# Substitutions in a minibinder against FliW

The target is the flagellar assembly factor FliW from Eubacteriales: MEEKQIKIKIPLGIPGFETYHEWNLILEKDTHLAQLVAINSEYVGFVLTHPEVYFPLYIEEIELDFEGEQILSVQCDTKLEVWNILCLDNDVLKTTINLKAPIIINLEKQLGYQLILNEEKYNSKVLLFSQKEERNCSEGVTG

The starting minibinder is: SPERELRDRTVRAWKEGNREEFEELARAAHSIVLGLARKDGAPDPEEVFRQWLIQLLKDMESN

Co-folded model of the target and the binder:
Amino acid sequence: MEEKQIKIKIPLGIPGFETYHEWNLILEKDTHLAQLVAINSEYVGFVLTHPEVYFPLYIEEIELDFEGEQILSVQCDTKLEVWNILCLDNDVLKTTINLKAPIIINLEKQLGYQLILNEEKYNSKVLLFSQKEERNCSEGVTG
Amino acid sequence: SPERELRDRTVRAWKEGNREEFEELARAAHSIVLGLARKDGAPDPEEVFRQWLIQLLKDMESN
Repeated sequence: MEEKQIKIKIPLGIPGFETYHEWNLILEKDTHLAQLVAINSEYVGFVLTHPEVYFPLYIEEIELDFEGEQILSVQCDTKLEVWNILCLDNDVLKTTINLKAPIIINLEKQLGYQLILNEEKYNSKVLLFSQKEERNCSEGVTG
Repeated sequence: SPERELRDRTVRAWKEGNREEFEELARAAHSIVLGLARKDGAPDPEEVFRQWLIQLLKDMESN
């Protein structure tokens, strides 16, 4: 498999890491995973996934705000990628995805912006491997 | 390798919708991979598990 590194500038930074503006996006071909690693720090980094792998309607529901359009240099033919942060856990089943704060990337311009979604339905810690209720499809918990 | 076999089984269970097997393997994975890494003399067994988990996610998301 071939790995690609692409420099990404995130001018406003990421909350908690606001002093880091330059990042390497490390992509593996034919996967929906990436790592975003701060330039000049080996210890600051995130594991990212495309959200549609797990939540296919998510990208249809979110809208980039005006600040994001400016930061990402959006034009009429601009293509944007949506990436969400994964929080890995020693218990694989406790792995979560941050649906509240996707990272939007203009790959052609090498720009990134973390969009904060203010609606209550977007949670920052959603179990990635959610369980479906197979025994009853209706009204709630049955034992 | 034993840790690769575990990963392949876990991916297969996920892709086949065998929820019980996937969850059983997922819960056991850290202990098993850590034990194998220590047996092999790895200097940082937790990093071995982290890389194992990242590869698991890649395999689950590819075909």

All structures and binding outcomes here are computational estimates, and none has been measured.

## Step 1: Glu23Arg and Phe49Ile

Together, Glu23Arg in the binder's second helix and Phe49Ile in its third are predicted to destabilize the complex greatly. Glu23 rests against target Leu93 and Phe49 against target Asn90, but neither replacement keeps a steady contact. Binder Phe22, Ala26 and Arg27 also lose packing, suggesting a disturbance along the second helix. The starting design remains the parent sequence, on which the next substitutions are made.

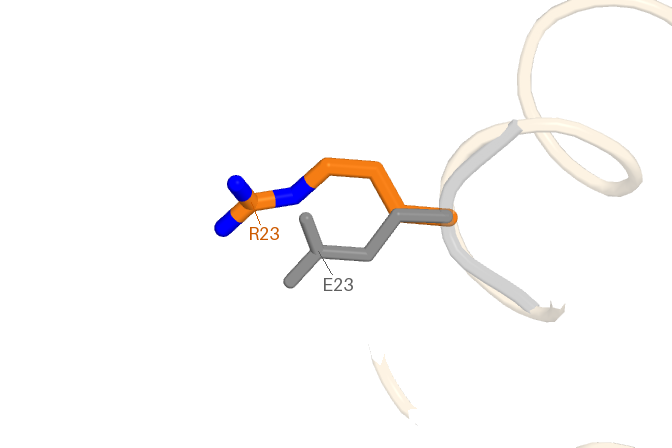
Glu23Arg, with the old binder laid onto the new pose: old side chains are gray, new ones orange and target residues blue, though none is near enough to appear here. Throughout, dashed lines are the polar contacts of just the one model drawn; the discussion ignores those that don't recur across predictions.

## Step 2: Ser31Pro, Ile32Thr and Glu61Asp

The variant with Ser31Pro, Ile32Thr and Glu61Asp is superior by the score and becomes the parent sequence. Positions 31 and 32, in the second helix, make no steady target contact before or after. In the third helix, the shorter Asp61 hydrogen-bonds to target His32 but gives up glutamate's bonds to target Thr49 and Tyr54. Binder Ile54 also gains contact with target Val47. These contacts do not reveal which substitution helps.

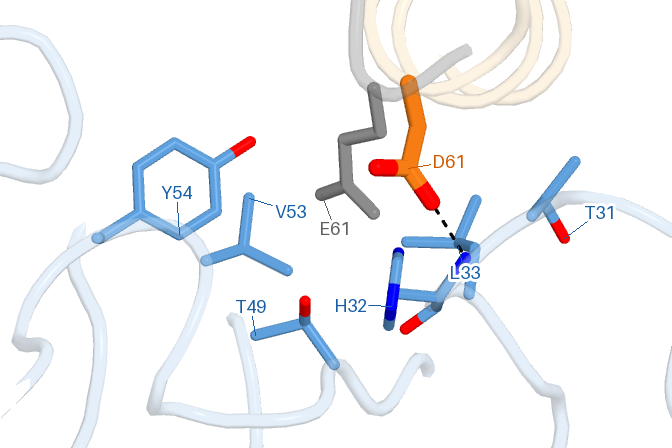
Glu61Asp beside target Thr31, His32, Thr49 and Tyr54.

## Step 3: Arg27Ala, Glu46Gln and Met60Glu

Combining Arg27Ala, Glu46Gln and Met60Glu gives a far inferior score, and the variant is dropped. It cannot be placed reliably on FliW, so only the old contacts offer clues. Arg27 lies against target Leu93, Met60 covers target Phe129, and Glu46 only grazes target Asn90. Trimming Arg27 and putting a charge beside the aromatic ring could both cost nonpolar packing.

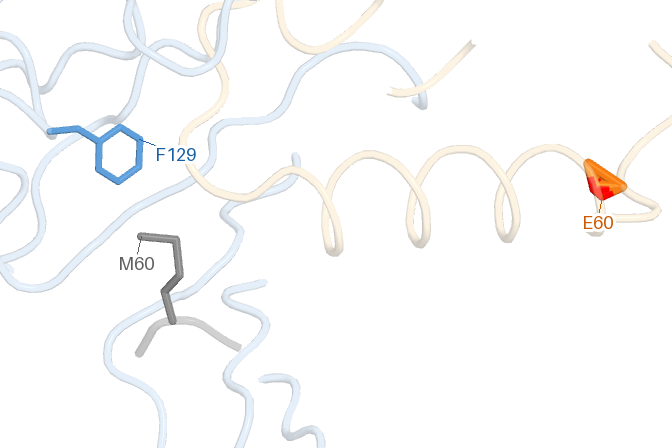
Met60Glu near target Phe129, with the variant laid onto the earlier design's pose.

## Step 4: Ile54Glu and Asp61Glu

Pairing Ile54Glu with Asp61Glu is predicted to destabilize the complex severely, so the parent sequence stays. Glu61 recovers its hydrogen bonds to target Thr49 and Tyr54. Glu54, however, abandons isoleucine's packing against target Val47 and Leu88 and merely brushes target Leu33 and Gln35. A carboxylate is a poor partner for that hydrophobic patch, making it the likelier culprit.

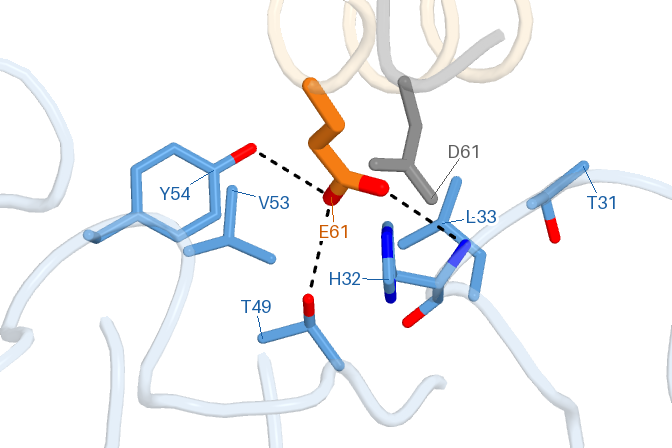
Asp61Glu among target His32, Thr49, Val53 and Tyr54.

## Step 5: Glu46Asp and Leu57Ile

Glu46Asp and Leu57Ile, both in the third helix, are predicted to stabilize the complex and are carried forward. Asp46 loses a marginal contact with target Asn90, while Ile57 keeps leucine's partners, target Leu33 and Phe129. Elsewhere, binder Arg19 gains a hydrogen bond to the backbone of Phe129, and binder Asp61 trades its bond to the target's His32 backbone for one to Tyr54. Isoleucine's different branching may adjust the fit, but neither substitution is tested alone.

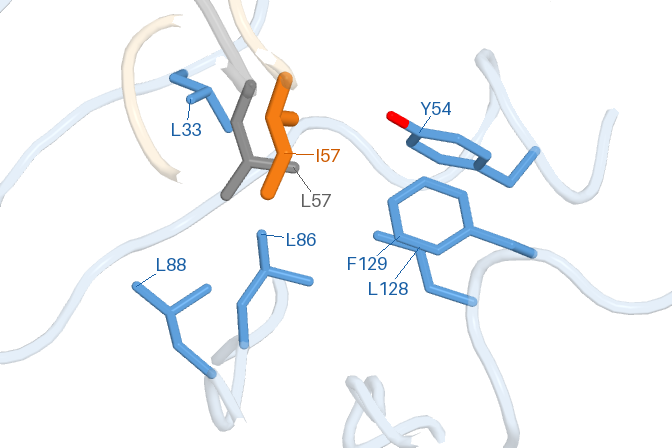
Leu57Ile with target Leu33, Leu86, Leu88 and Phe129.

## Step 6: Leu53Met, Ile57Val and Lys58Trp

With Leu53Met, Ile57Val and Lys58Trp, the design is far inferior by the score and is set aside. Met53 still meets target Leu88 and Val92, but the smaller Val57 no longer reaches target Phe129. Trp58 lies against target Met1, Glu28 and Leu33, at the price of lysine's salt bridge to Glu28. Binder Ile54 also loses target Leu88. The added aromatic surface apparently cannot offset these losses.

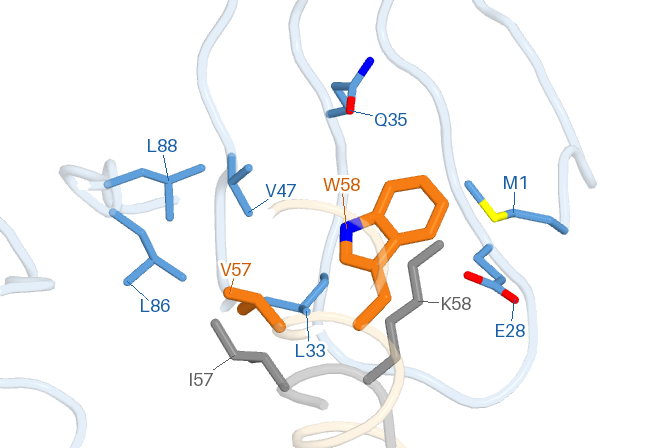
Lys58Trp and Ile57Val with target Met1, Glu28, Leu33 and Leu86.

## Step 7: Trp14Phe and Ala29Phe

A large destabilization is predicted for Trp14Phe with Ala29Phe, and neither is kept. In the first helix, Phe14 preserves tryptophan's contact with target Phe129. Ala29 sits just within reach of target Val92, yet the larger Phe29 finds no steady partner. Binder Phe22 loses target Phe129 and binder Ala26 loses Val92, perhaps because the extra bulk displaces the second helix.

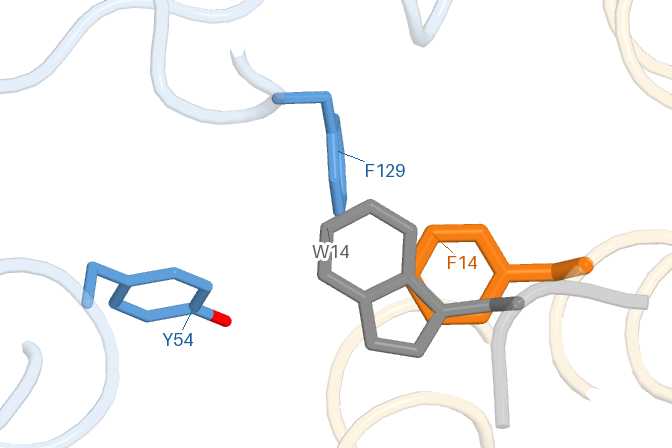
Trp14Phe next to target Tyr54 and Phe129.

## Step 8: Phe49Met

On its own, Phe49Met is far inferior by the score, so phenylalanine stays. Methionine still touches target Asn90, but contacts shift around it. Binder Leu56 and Ile57 gain target Val92 as binder Ala26 loses it, and binder Arg19 and Phe22 both lose target Phe129. The rigid ring may brace the helices in a way that a flexible chain cannot, which would also fit the isoleucine variant in step 1.

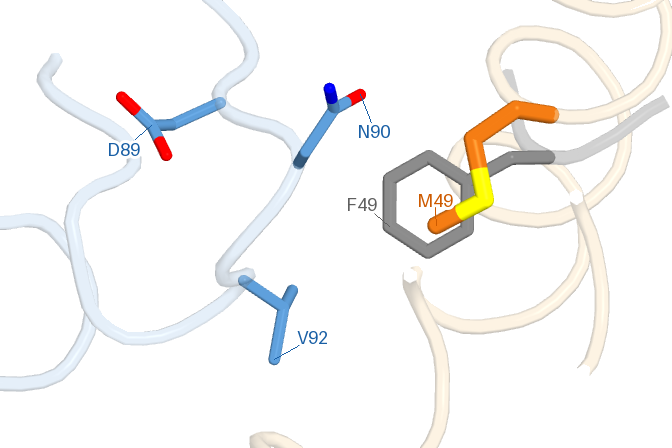
Phe49Met beside target Asp89, Asn90 and Val92.

## Step 9: Asp61Ser

Asp61Ser leaves the score essentially unchanged, and the parent sequence keeps aspartate. The hydrogen bond to target Tyr54 gives way to serine's contact with target His32, while binder Ile57 picks up target Leu86. The two short polar side chains seem to offer about equal value here.

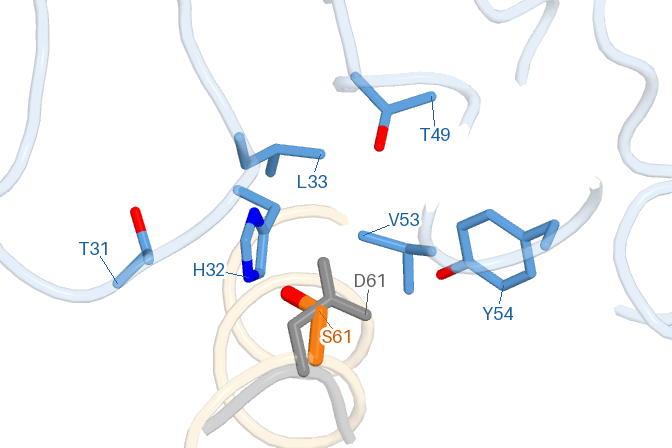
Asp61Ser near target His32, Thr49 and Tyr54.

## Step 10: Leu53Tyr and Lys58Gln

Leu53Tyr plus Lys58Gln is predicted to destabilize the complex strongly and is not retained. Tyr53 stays against target Leu88 and Val92 and adds hydrogen bonds to the target's Thr95 and Asp89 backbone. Neutral Gln58 touches target Thr31 and Leu33 but cannot form the salt bridge to target Glu28, and binder Ile54 loses Leu88. The new hydrogen bonds may not repay the lost charge pairing and disturbed packing.

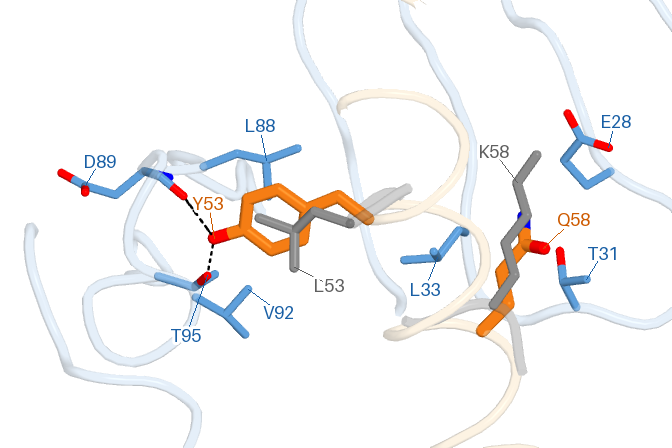
Leu53Tyr and Lys58Gln with target Glu28, Leu33, Leu88, Asp89 and Thr95.

## Step 11: Leu56Lys

The single substitution Leu56Lys is far inferior by the score and is discarded. Leu56, in the third helix, only skims target Val92, yet the lysine variant has no dependable bound model. So slight a contact does not explain the result. Leucine may support the binder's own core, or lysine may bring a charge too close to a nonpolar surface.

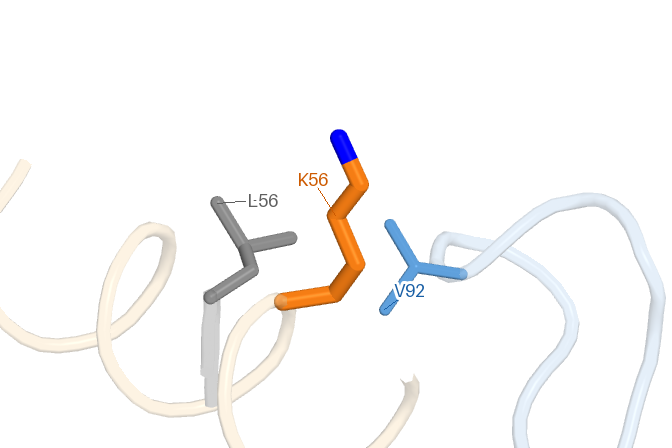
Leu56Lys beside target Val92.

## Step 12: Trp14Phe

Tested alone, Trp14Phe makes no appreciable difference to predicted stability, and the parent sequence retains tryptophan. Either ring lies against target Phe129, so the smaller aromatic appears sufficient. This points to Ala29Phe, alone or in combination, as the source of the loss in step 7.

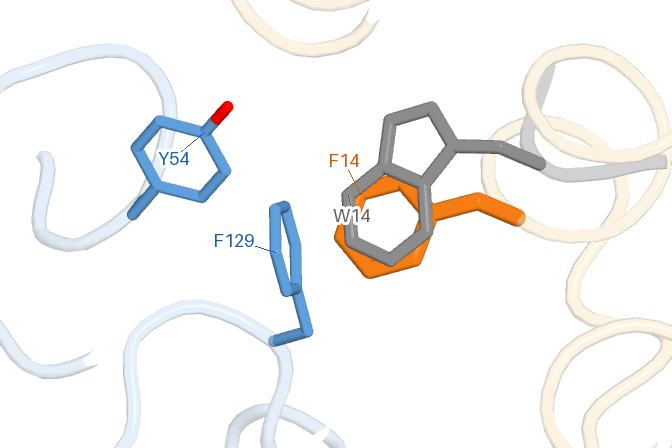
Trp14Phe with target Tyr54 and Phe129.

## Step 13: Phe22Trp and Ala26Trp

Introducing Phe22Trp and Ala26Trp is predicted to destabilize the complex greatly, and both are dropped. No trustworthy bound arrangement emerges. In the parent sequence, Phe22 spans target Leu93 and Phe129, while Ala26 fits against target Val92 and Leu93. Where a methyl group already reaches the target, there is probably little room for tryptophan, especially with its neighbor enlarged too.

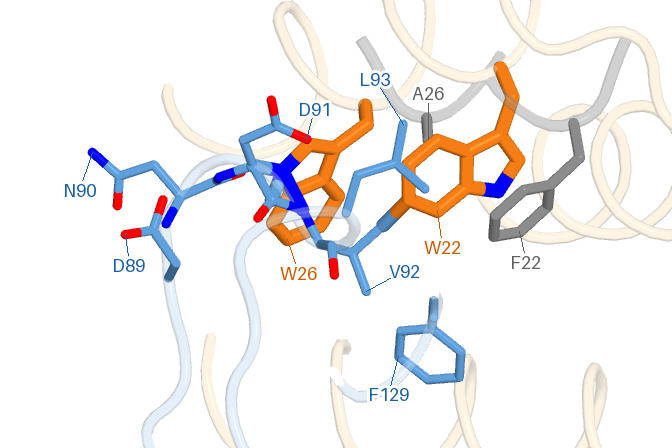
Ala26Trp and Phe22Trp with target Val92, Leu93 and Phe129.

## Step 14: Asp61Glu

By itself, Asp61Glu is superior by the score and enters the parent sequence. Aspartate hydrogen-bonds only to target Tyr54. Glutamate, longer by one methylene, bonds to both Thr49 and Tyr54 of the target and nestles against its His32, Val53 and Tyr54. Binder Ile57 also gains target Leu86.

The extra reach probably explains the gain. Because this restores the starting residue, it suggests that step 2 succeeds despite Glu61Asp, and that Ile54Glu drives the loss in step 4.

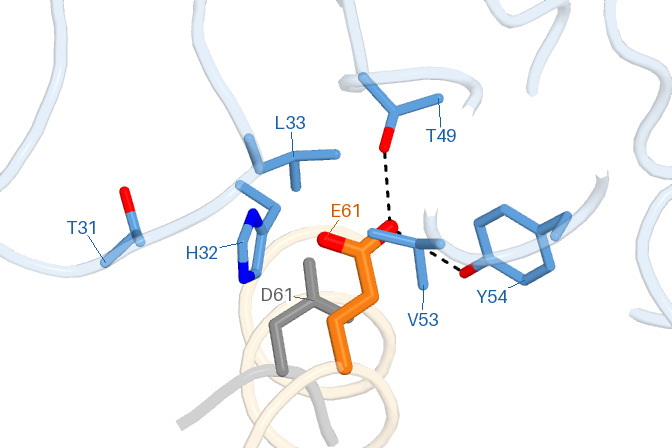
Asp61Glu with target His32, Thr49, Val53 and Tyr54.

## Step 15: Leu53Met and Ile54Glu

The pair Leu53Met and Ile54Glu is inferior by the score, leaving the parent sequence as it is. Met53 preserves contact with target Leu88 and Val92. Glu54 finds a hydrogen bond to target Gln35 but again forfeits target Val47 and Leu88, and binder Ile57 slips off target Phe129. As in step 4, position 54 appears to need a hydrophobic side chain.

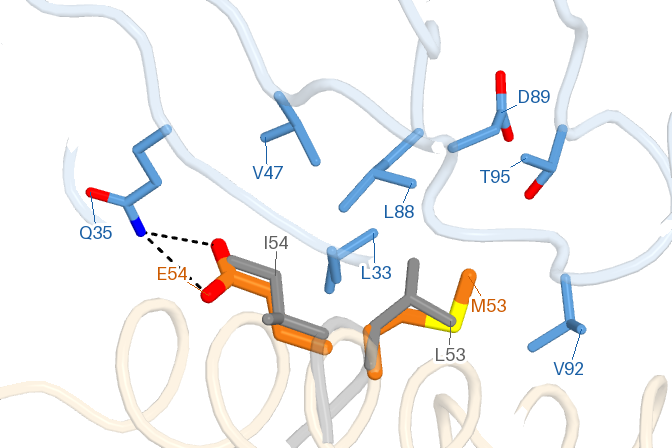
Leu53Met and Ile54Glu with target Gln35, Val47, Leu88 and Val92.

## Step 16: Ala26Pro and Leu53Lys

Ala26Pro with Leu53Lys is predicted to destabilize the complex sharply and goes no further. Pro26 keeps target Val92 but loses target Leu93. Lys53 hydrogen-bonds to the backbone of target Asp89 instead of covering target Leu88 and Val92. Proline may distort the second helix, and lysine seems ill suited to that nonpolar patch, but their effects cannot be separated.

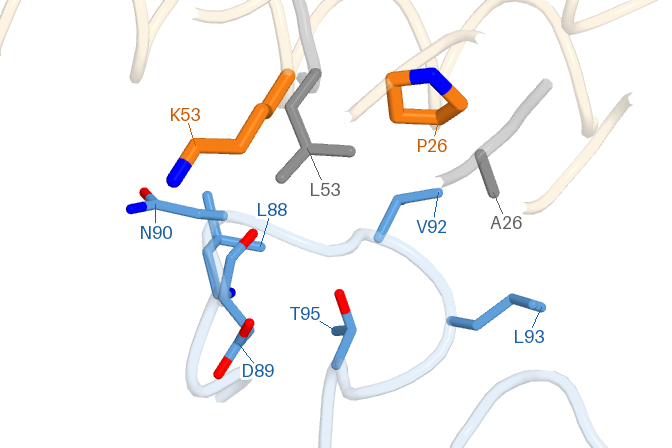
Leu53Lys and Ala26Pro with target Leu88, Asp89, Val92 and Leu93.

## Step 17: Glu23Ala, Ile57Tyr and Lys58Ala

A far inferior score follows Glu23Ala, Ile57Tyr and Lys58Ala, so none is adopted. The variant's position on FliW is uncertain. The alanines remove side chains that touch target Leu93 and pair with target Glu28. Tyrosine may also be too large and polar for isoleucine's place among target Leu33, Leu86 and Phe129.

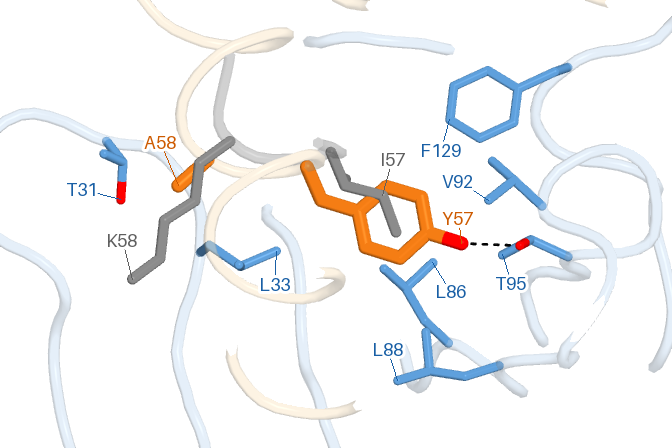
Ile57Tyr and Lys58Ala with target Leu33, Leu86, Leu88 and Phe129.

## Step 18: Arg4Glu and Ile57Glu

Arg4Glu and Ile57Glu together are predicted to destabilize the complex heavily and are left behind. Again, no bound model is convincing. Arg4, in the first helix, has no steady target partner, whereas Ile57 sits among target Leu33, Leu86 and Phe129. Burying a carboxylate there is the more plausible problem, although the charge reversal at position 4 could affect the binder itself.

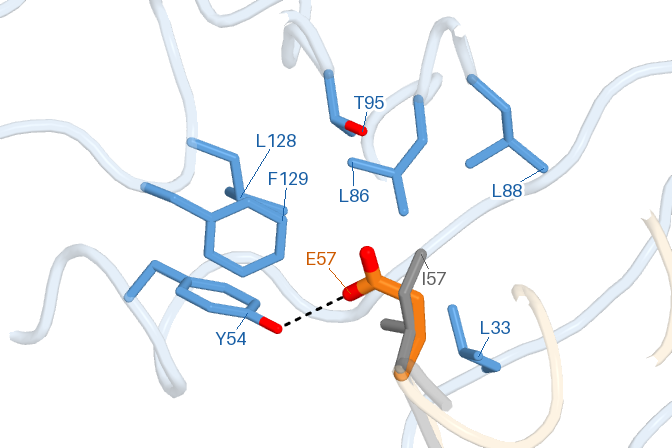
Ile57Glu among target Leu33, Leu86 and Phe129.

## Step 19: Glu5Thr, Ala26Ile and His30Arg

The variant carrying Glu5Thr, Ala26Ile and His30Arg is inferior by the score and is not kept. Position 5 has no steady target contact either way, and Arg30 touches target Asn90 as histidine does. Ile26 meets target Asp91 and Val92 rather than Val92 and Leu93. The binder shifts, separating its Phe22, Glu23 and Leu53 from target Phe129, Leu93 and Leu88, respectively. Extra bulk at position 26 may be pushing it aside.

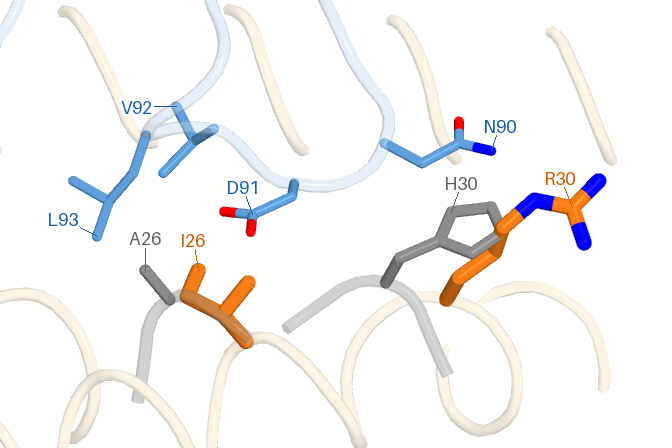
Ala26Ile and His30Arg with target Asn90, Asp91, Val92 and Leu93.

## What FliW wants from a binder

The best design is the parent sequence from step 14: SPERELRDRTVRAWKEGNREEFEELARAAHPTVLGLARKDGAPDPDEVFRQWLIQLIKDMESN

It differs from the start by Ser31Pro, Ile32Thr, Glu46Asp and Leu57Ile. It is far superior by the score, and its interface is predicted with confidence. Of these altered residues, only Ile57 steadily touches the target.

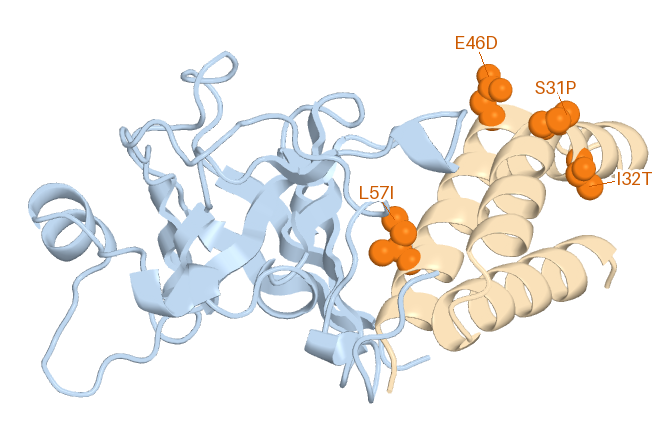
The whole final complex, with the target pale blue, the binder pale orange and side chains that differ from the start as orange spheres.

The predictions favor a hydrophobic center of medium-sized aliphatic side chains on the binder's third helix. Leu53 covers target Leu88 and Val92, Ile54 covers target Val47 and Leu88, and Ile57 fits among target Leu33, Leu86 and Phe129. Binder Trp14, Phe22 and Met60 surround Phe129, with phenylalanine serving about as well at position 14, while binder Arg19 bonds to its backbone.

At the edge, they favor polar side chains with enough reach: Glu61 for hydrogen bonds to target Thr49 and Tyr54, and probably Lys58 for its salt bridge to target Glu28. Near target Asn90, Val92 and Leu93, they favor keeping the binder's aromatic Phe49 and nonpolar Leu56, and apparently small residues at positions 26 and 29.

The changes to avoid, by these predictions, are charges at binder positions 53, 54, 56, 57 and 60, and added bulk where the second helix approaches the target. Much of that evidence comes from combined substitutions, but in these variants a new hydrogen bond repeatedly fails to make up for lost hydrophobic packing.